Interviewer: Which surface of the target does this nanobody cover?

Designer: On the bacterial UPF0250 protein PN36_04485, it covers several strands, a neighboring helix and a loop near the N-terminus. All structures here are computed, and every verdict on binding is a prediction drawn from them.

Interviewer: The target sequence is: MNDEDIDLFDFPCEFSLKVMGKSADDFEVLIVKIVRRHCQDLGAVTTRSSKGGKYMSVTVAITAQSRIQLDALYTELSGHERVVMVL

The nanobody starts as: EVQLVESGGGLVQAGGSLRLSCAASGSISKHSGVGWYRQAPGKQRVVVASIPYGNYKFYSNSVKGRFTISRDNAKNTVYLQMNSLKPEDTAVYYCWLFGGDFDEYWGQGTQVTVSS

Backbone model:
Amino acid sequence: MNDEDIDLFDFPCEFSLKVMGKSADDFEVLIVKIVRRHCQDLGAVTTRSSKGGKYMSVTVAITAQSRIQLDALYTELSGHERVVMVL
Amino acid sequence: EVQLVESGGGLVQAGGSLRLSCAASGSISKHSGVGWYRQAPGKQRVVVASIPYGNYKFYSNSVKGRFTISRDNAKNTVYLQMNSLKPEDTAVYYCWLFGGDFDEYWGQGTQVTVSS
């Protein structure tokens, strides 16, 4: 049984990706560079700091073209040493 | 504002199973990302499984084939079914929710301990 067995992913679709890491001046550039390896056009890019300033997040709006694309993007981000979390 | 409460953790022997639940106090949109991260002692929090958007499901390589994530939007609940547990799965498991306005919410965590 799988209550998500109806996989109605209609590509292309809008997808909002949030990547968290330790605060650094180059973190936004790093994340955008990684995302651009997988997605040609990016939407809004937003950066926020955690309450204590130790961490920051980069949120990138993308238009996802396929499941293969998303899997590759999440795999690269989640395995990157500078990345604490991918949401 | 959304609050997340994890449950279902505990001590289990290797090879066993646990089902984690994460109840949300607010409504979960079908467009919200949800998932589970874990943090082992002395290590960074890492992704376990997620549904970042829609019905797309992502699993880390270490749990593929053993763990299953699901969500029930009517019950505002996210689940993690963990089978074939190994000692290396020992960690505090956190659920998370990502809203459409760039806000993220985390639970307080639930301890899972797998003895050999």

Numbering is sequential along each chain. What does N55D/F102M do? In the binder, Asn55 of CDR2 grazes target Phe9, while Phe102 of CDR3 contacts Thr59 and hydrogen-bonds through its backbone to Lys18 and Arg48.

Designer: Predicted binding is about unchanged, so the start remains our baseline, which only a better mutant replaces. Met102 keeps both bonds, which need no ring.

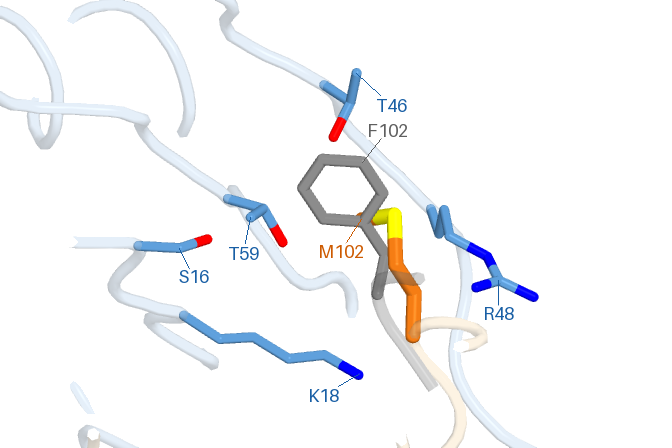
F102M near target Lys18, Arg48 and Thr59, with the old side chain gray, the new orange and target residues blue. These views use one predicted model apiece and draw its polar contacts as dashes; the text counts only contacts that most of the models share.

Interviewer: And F58M? This CDR2 ring lies against the target helix at Tyr74 and Thr75.

Designer: It is predicted to impair binding. No reliable pose emerges; flexible methionine may be a poor substitute for a flat ring.

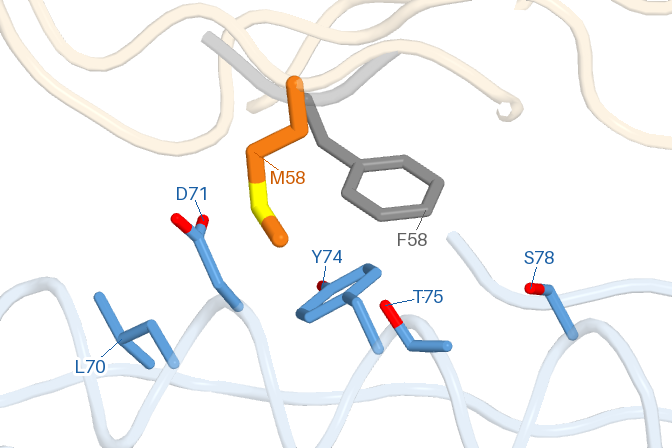
F58M, overlaid on the earlier pose, by target Tyr74 and Thr75.

Interviewer: Next is P52Q/Y56S/F58Y, in CDR2. Besides Phe58's helix contacts, Pro52 touches target Phe15 and Tyr74, and Tyr56 meets Phe9, Arg67 and Leu70 while hydrogen-bonding to Asp71.

Designer: These are predicted to destabilize the complex. Placement is uncertain, and lost hydrophobic packing is only a plausible explanation.

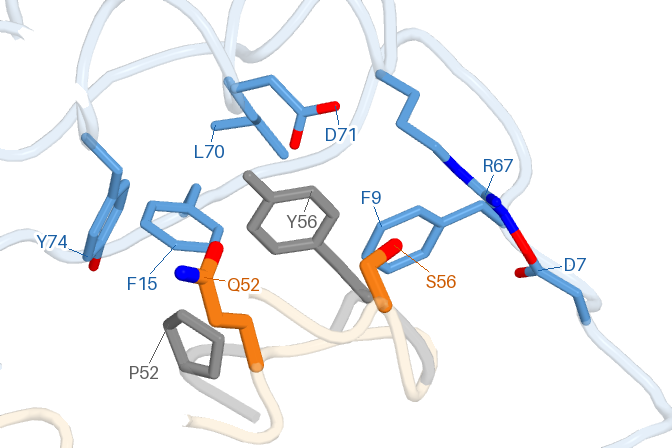
Y56S/P52Q, overlaid on the earlier pose, near target Phe15, Asp71 and Tyr74.

Interviewer: N55M/F102L returns to the residues by target Phe9 and Thr59. What happens?

Designer: Predicted binding hardly moves. The binder shifts, Met55 reaches target Asp7, Leu8 and Phe9, and Leu102 rests on Arg48 without the backbone bonds. Gains and losses may cancel.

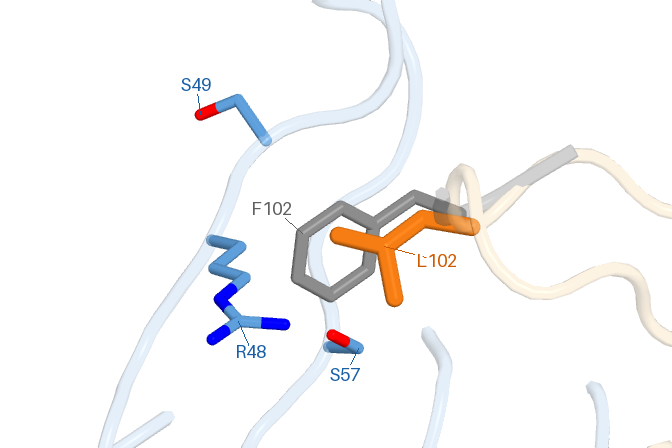
F102L by target Arg48, with the old binder overlaid on the new pose.

Interviewer: What about P52W/Y56K/F98Y? It alters the residues at target Phe15 and Asp71, plus CDR3's Phe98, which touches Ser16 and Lys18.

Designer: The trio is predicted to impair binding, with no trustworthy pose. Tryptophan might crowd the interface, or lysine might fail to replace tyrosine's packing.

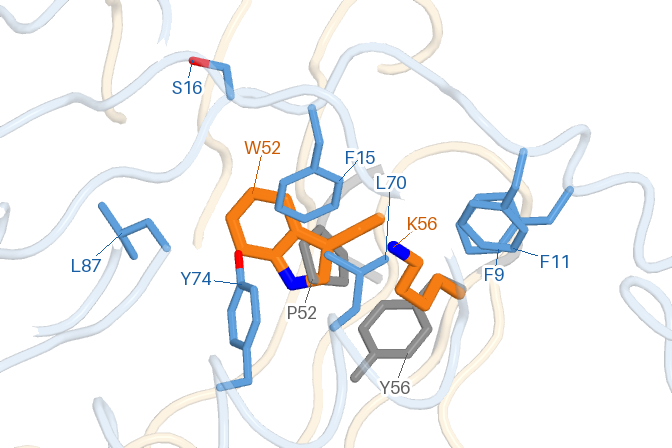
Y56K/P52W, overlaid on the earlier pose, near target Phe9, Phe15 and Tyr74.

Interviewer: And Y53S? That CDR2 tyrosine covers target Phe9, Cys13, Glu14 and Phe15.

Designer: This is predicted to improve binding and becomes the baseline. Ser53 makes no steady contact, but the binder shifts, bringing Pro52 and Phe98 onto target Leu87 and Trp96 onto Met85. The bulky ring may have obstructed that fit.

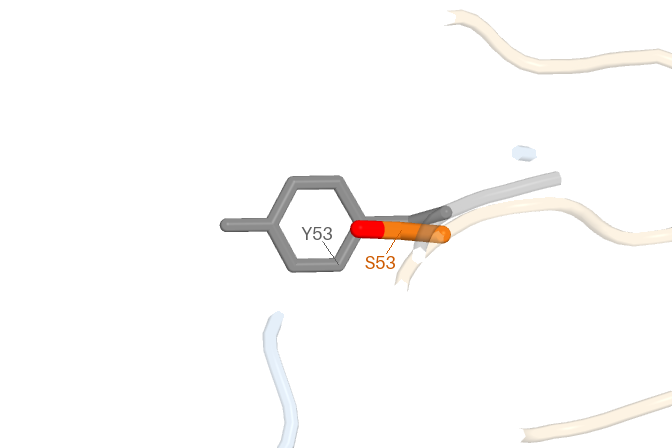
Y53S, with the old binder overlaid on the new pose and no target residue near enough to draw.

Interviewer: Now P52V/E104M. Pro52 sits against target Tyr74 and Leu87, and CDR3's Glu104 brushes Met85.

Designer: The pair is predicted to stabilize the complex greatly, and both carry forward. Val52 keeps proline's partners, Met104 packs against Met85, and Ser53 reaches target Phe15. Methionine probably suits this nonpolar patch better than a charge, though either change could be responsible.

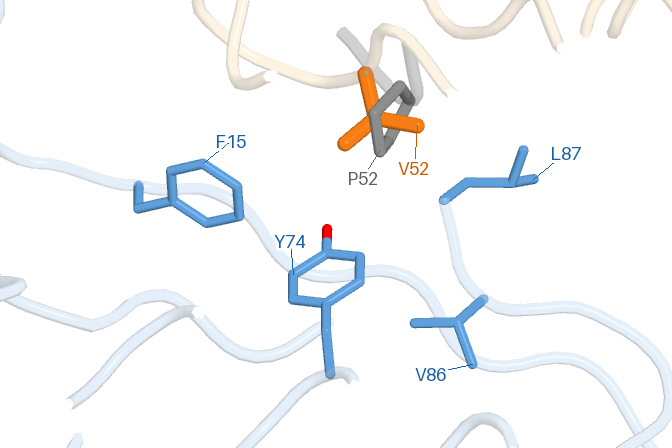
P52V among target Phe15, Tyr74 and Leu87.

Interviewer: How about Y59W/D101N? CDR2's Tyr59 has no lasting contact, and CDR3's Asp101 forms a salt bridge with target Arg48.

Designer: Together they are predicted to impair binding. Trp59 reaches target Asp5, but neutral Asn101 loses the bridge, a likely cost.

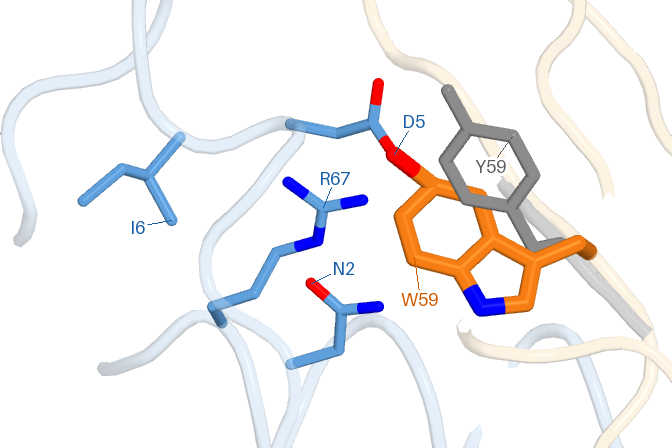
Y59W near target Asp5 and Arg67.

Interviewer: And G33N/S53L/F58I? CDR1's Gly33 skims target Leu87, Ser53 touches Phe15 and bonds to Ser16's backbone, and Phe58 rests on the helix.

Designer: They are predicted to destabilize the complex severely. The pose is unresolved, but added bulk near the strands and the missing ring could both matter.

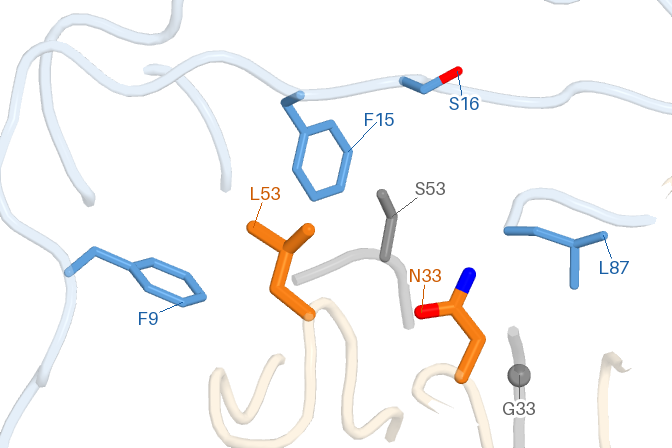
S53L/G33N near target Phe15, Ser16 and Leu87.

Interviewer: Y56M/W96Y/F98S replaces Tyr56, at target Asp71, and two CDR3 aromatics: Trp96 on Met85 and Leu87, and Phe98 on Lys18 and Leu87.

Designer: That is predicted to impair binding heavily. In a shifted pose, Met56 lacks the Asp71 bonds, Tyr96 leaves Met85 and Ser98 leaves Lys18. New hydrogen bonds to target Val86 and Tyr74 apparently cannot compensate.

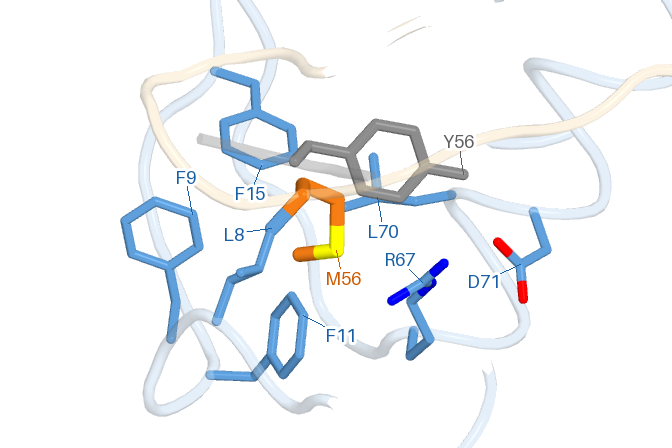
Y56M near target Phe9, Phe15 and Asp71.

Interviewer: What of V52A/G54N? Val52 contacts target Tyr74 and Leu87; CDR2's Gly54 has no steady partner.

Designer: This mutant is predicted to destabilize the complex. Asn54 reaches target Phe9 and Phe15, but the binder shifts and loses the Arg48 bridge. Ala52 only grazes its neighbors, so it may be too small.

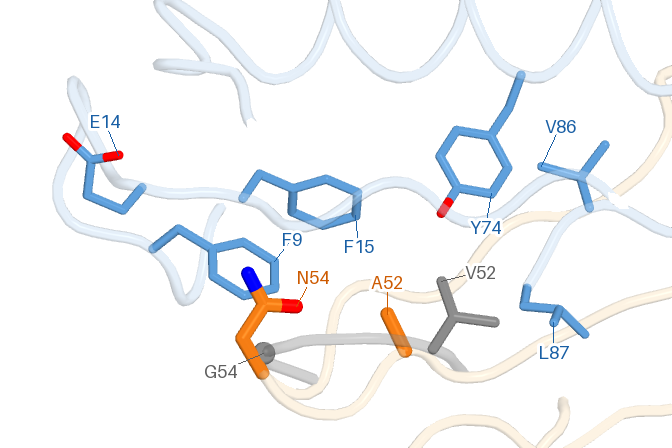
V52A/G54N near target Phe9, Phe15, Tyr74 and Leu87.

Interviewer: And V52P/K57I? Val52 has the same partners, and CDR2's Lys57 bonds through its backbone to target Arg67.

Designer: The changes are predicted to impair binding. Both positions keep their contacts, yet Ser53 leaves target Phe15, perhaps because proline constrains the loop.

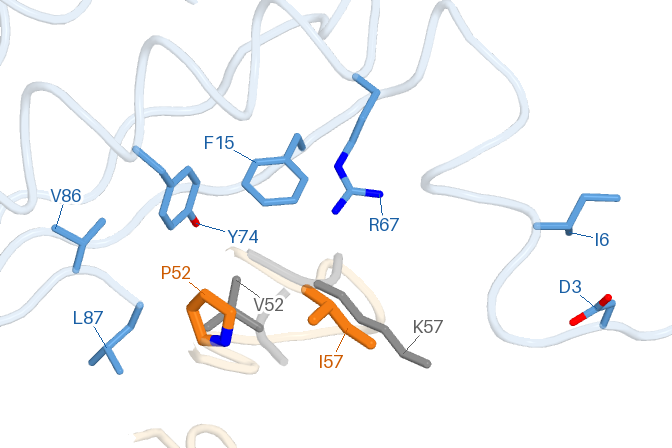
V52P/K57I near target Arg67, Tyr74 and Leu87.

Interviewer: Then V52L alone, against target Tyr74 and Leu87?

Designer: It is predicted to destabilize the complex. Leucine touches both, but Ser53 again loses Phe15, suggesting valine's compact shape positions its neighbor better.

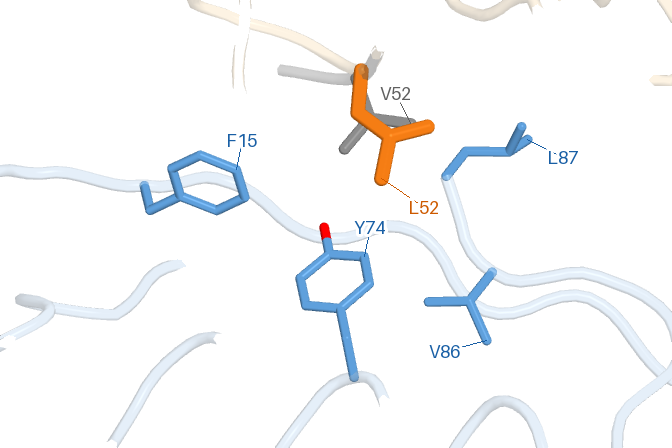
V52L among target Phe15, Tyr74 and Leu87.

Interviewer: And F58I alone, where the ring spans target Tyr74 and Thr75?

Designer: It is predicted to impair binding sharply. Ile58 keeps only Tyr74, and binder Tyr37 and Trp96 lose target Met85. The ring seems to help seat the whole binder.

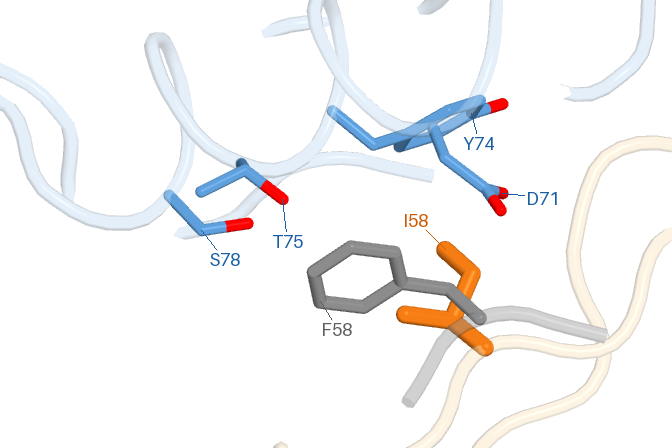
F58I beside target Tyr74 and Thr75.

Interviewer: What about N55R/F98L? Asn55 brushes target Phe9, and Phe98 spans Lys18 and Leu87.

Designer: This pair is predicted to destabilize the complex markedly. Arg55 packs against Phe9 and Asp101 gains a salt bridge to Lys18, but Leu98 retains only Leu87. The lost ring is a suspect, though the contacts hardly explain so large a drop.

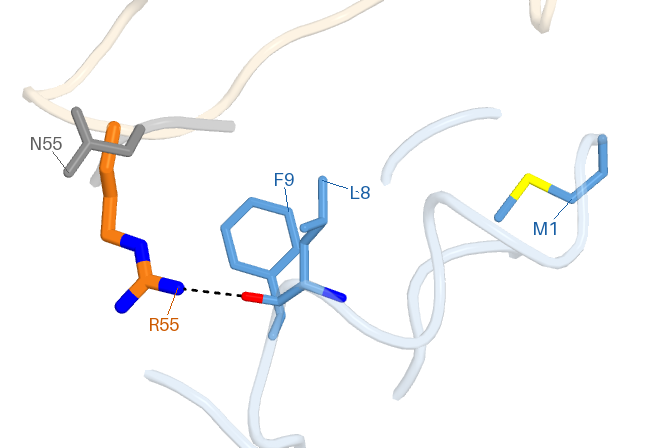
N55R near target Leu8 and Phe9.

Interviewer: Next, N55Y/F58Y, at the residues by target Phe9 and the helix.

Designer: They are predicted to impair binding. Tyr55 touches target Leu8, and Tyr58 keeps its packing while adding a hydrogen bond to Thr75. The contacts leave this unexplained.

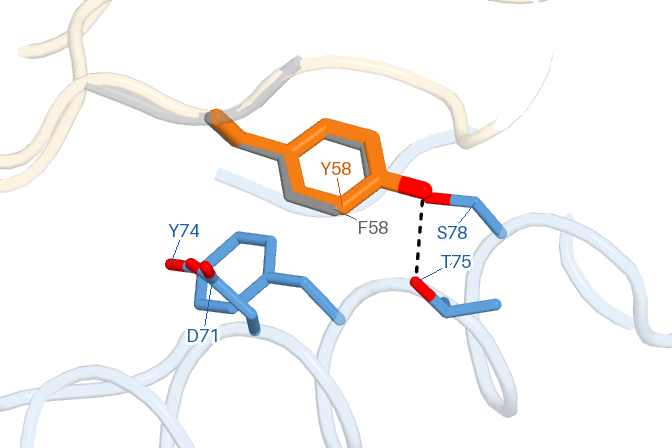
F58Y beside target Tyr74 and Thr75.

Interviewer: And N55S/F58H, at those same sites?

Designer: That is predicted to destabilize the complex. Ser55 still skims Phe9, while His58 touches Tyr74 and hydrogen-bonds to Thr75. Polar bonds there may not repay the cost of shedding water.

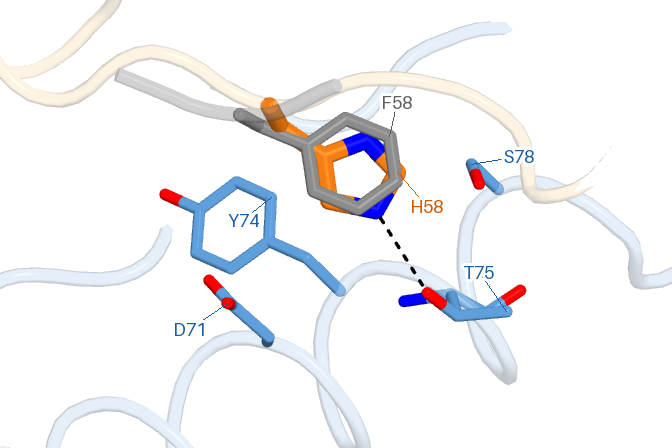
F58H beside target Tyr74 and Thr75.

Interviewer: How does G54Q/N55G/K57I fare? Gly54 has no partner, Asn55 grazes target Phe9, and Lys57's backbone bonds to Arg67.

Designer: The set is predicted to improve binding and becomes the baseline. Gln54 packs on target Phe9 and Phe15 and bonds to the Glu14 and Ser16 backbones. Ile57 adds Asp5, and Ser53 bonds to Leu87's backbone. Glutamine may satisfy the strand edge while glycine eases the turn, but their contributions cannot be separated.

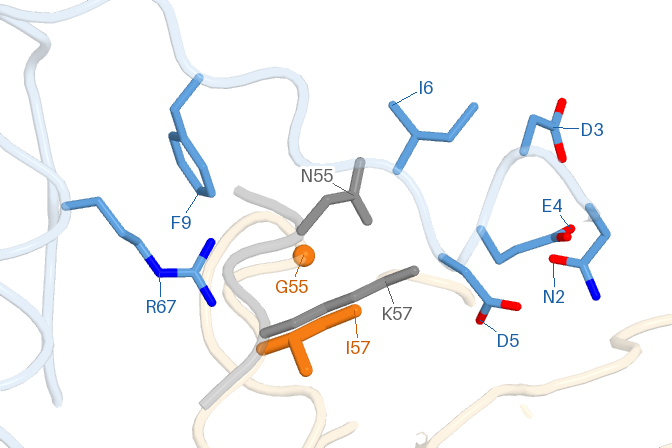
K57I/N55G near target Asp5, Phe9 and Arg67.

Interviewer: And V52P/I57L? Val52 contacts target Tyr74 and Leu87, and Ile57 meets Asp5 and Arg67.

Designer: These are predicted to impair binding substantially. Their own contacts persist, but Ser53 loses target Phe15 and its bonds to Ser16 and Leu87, again suggesting that position 52 shapes the loop.

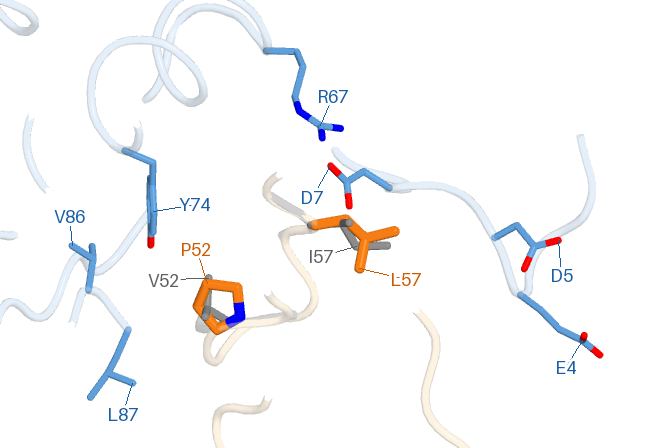
I57L/V52P near target Asp5, Arg67, Tyr74 and Leu87.

Interviewer: Which design comes out best overall?

Designer: The one carrying P52V/Y53S/G54Q/N55G/K57I/E104M. It is predicted to improve binding greatly over the start, with a confidently modeled interface.

Its sequence is: EVQLVESGGGLVQAGGSLRLSCAASGSISKHSGVGWYRQAPGKQRVVVASIVSQGYIFYSNSVKGRFTISRDNAKNTVYLQMNSLKPEDTAVYYCWLFGGDFDMYWGQGTQVTVSS

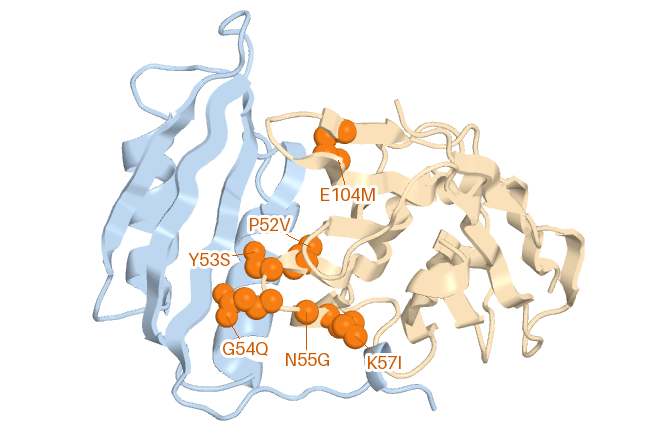
The final complex, target pale blue and binder pale orange, with side chains that differ from the start as orange spheres.

Interviewer: So what does this target want from a binder?

Designer: The predictions favor aromatics on its helix: binder Phe58 against Tyr74 and Thr75, and Tyr56 bonding to Asp71. Along the strand edge they favor compact Val52, small Ser53 and Gln54 reaching the target backbone, in company with Gly55 and Ile57. Target Met85 and Leu87 suit the nonpolar cover of Trp96, Phe98 and Met104, while Arg48 pairs with Asp101. Positions 55 and 102 seem more tolerant, at least in the starting design.

The predictions argue against replacing Phe58, resizing Val52, putting bulk at 53 or stripping the central aromatics. Extra hydrogen bonds alone do not make up for a poorer modeled fit.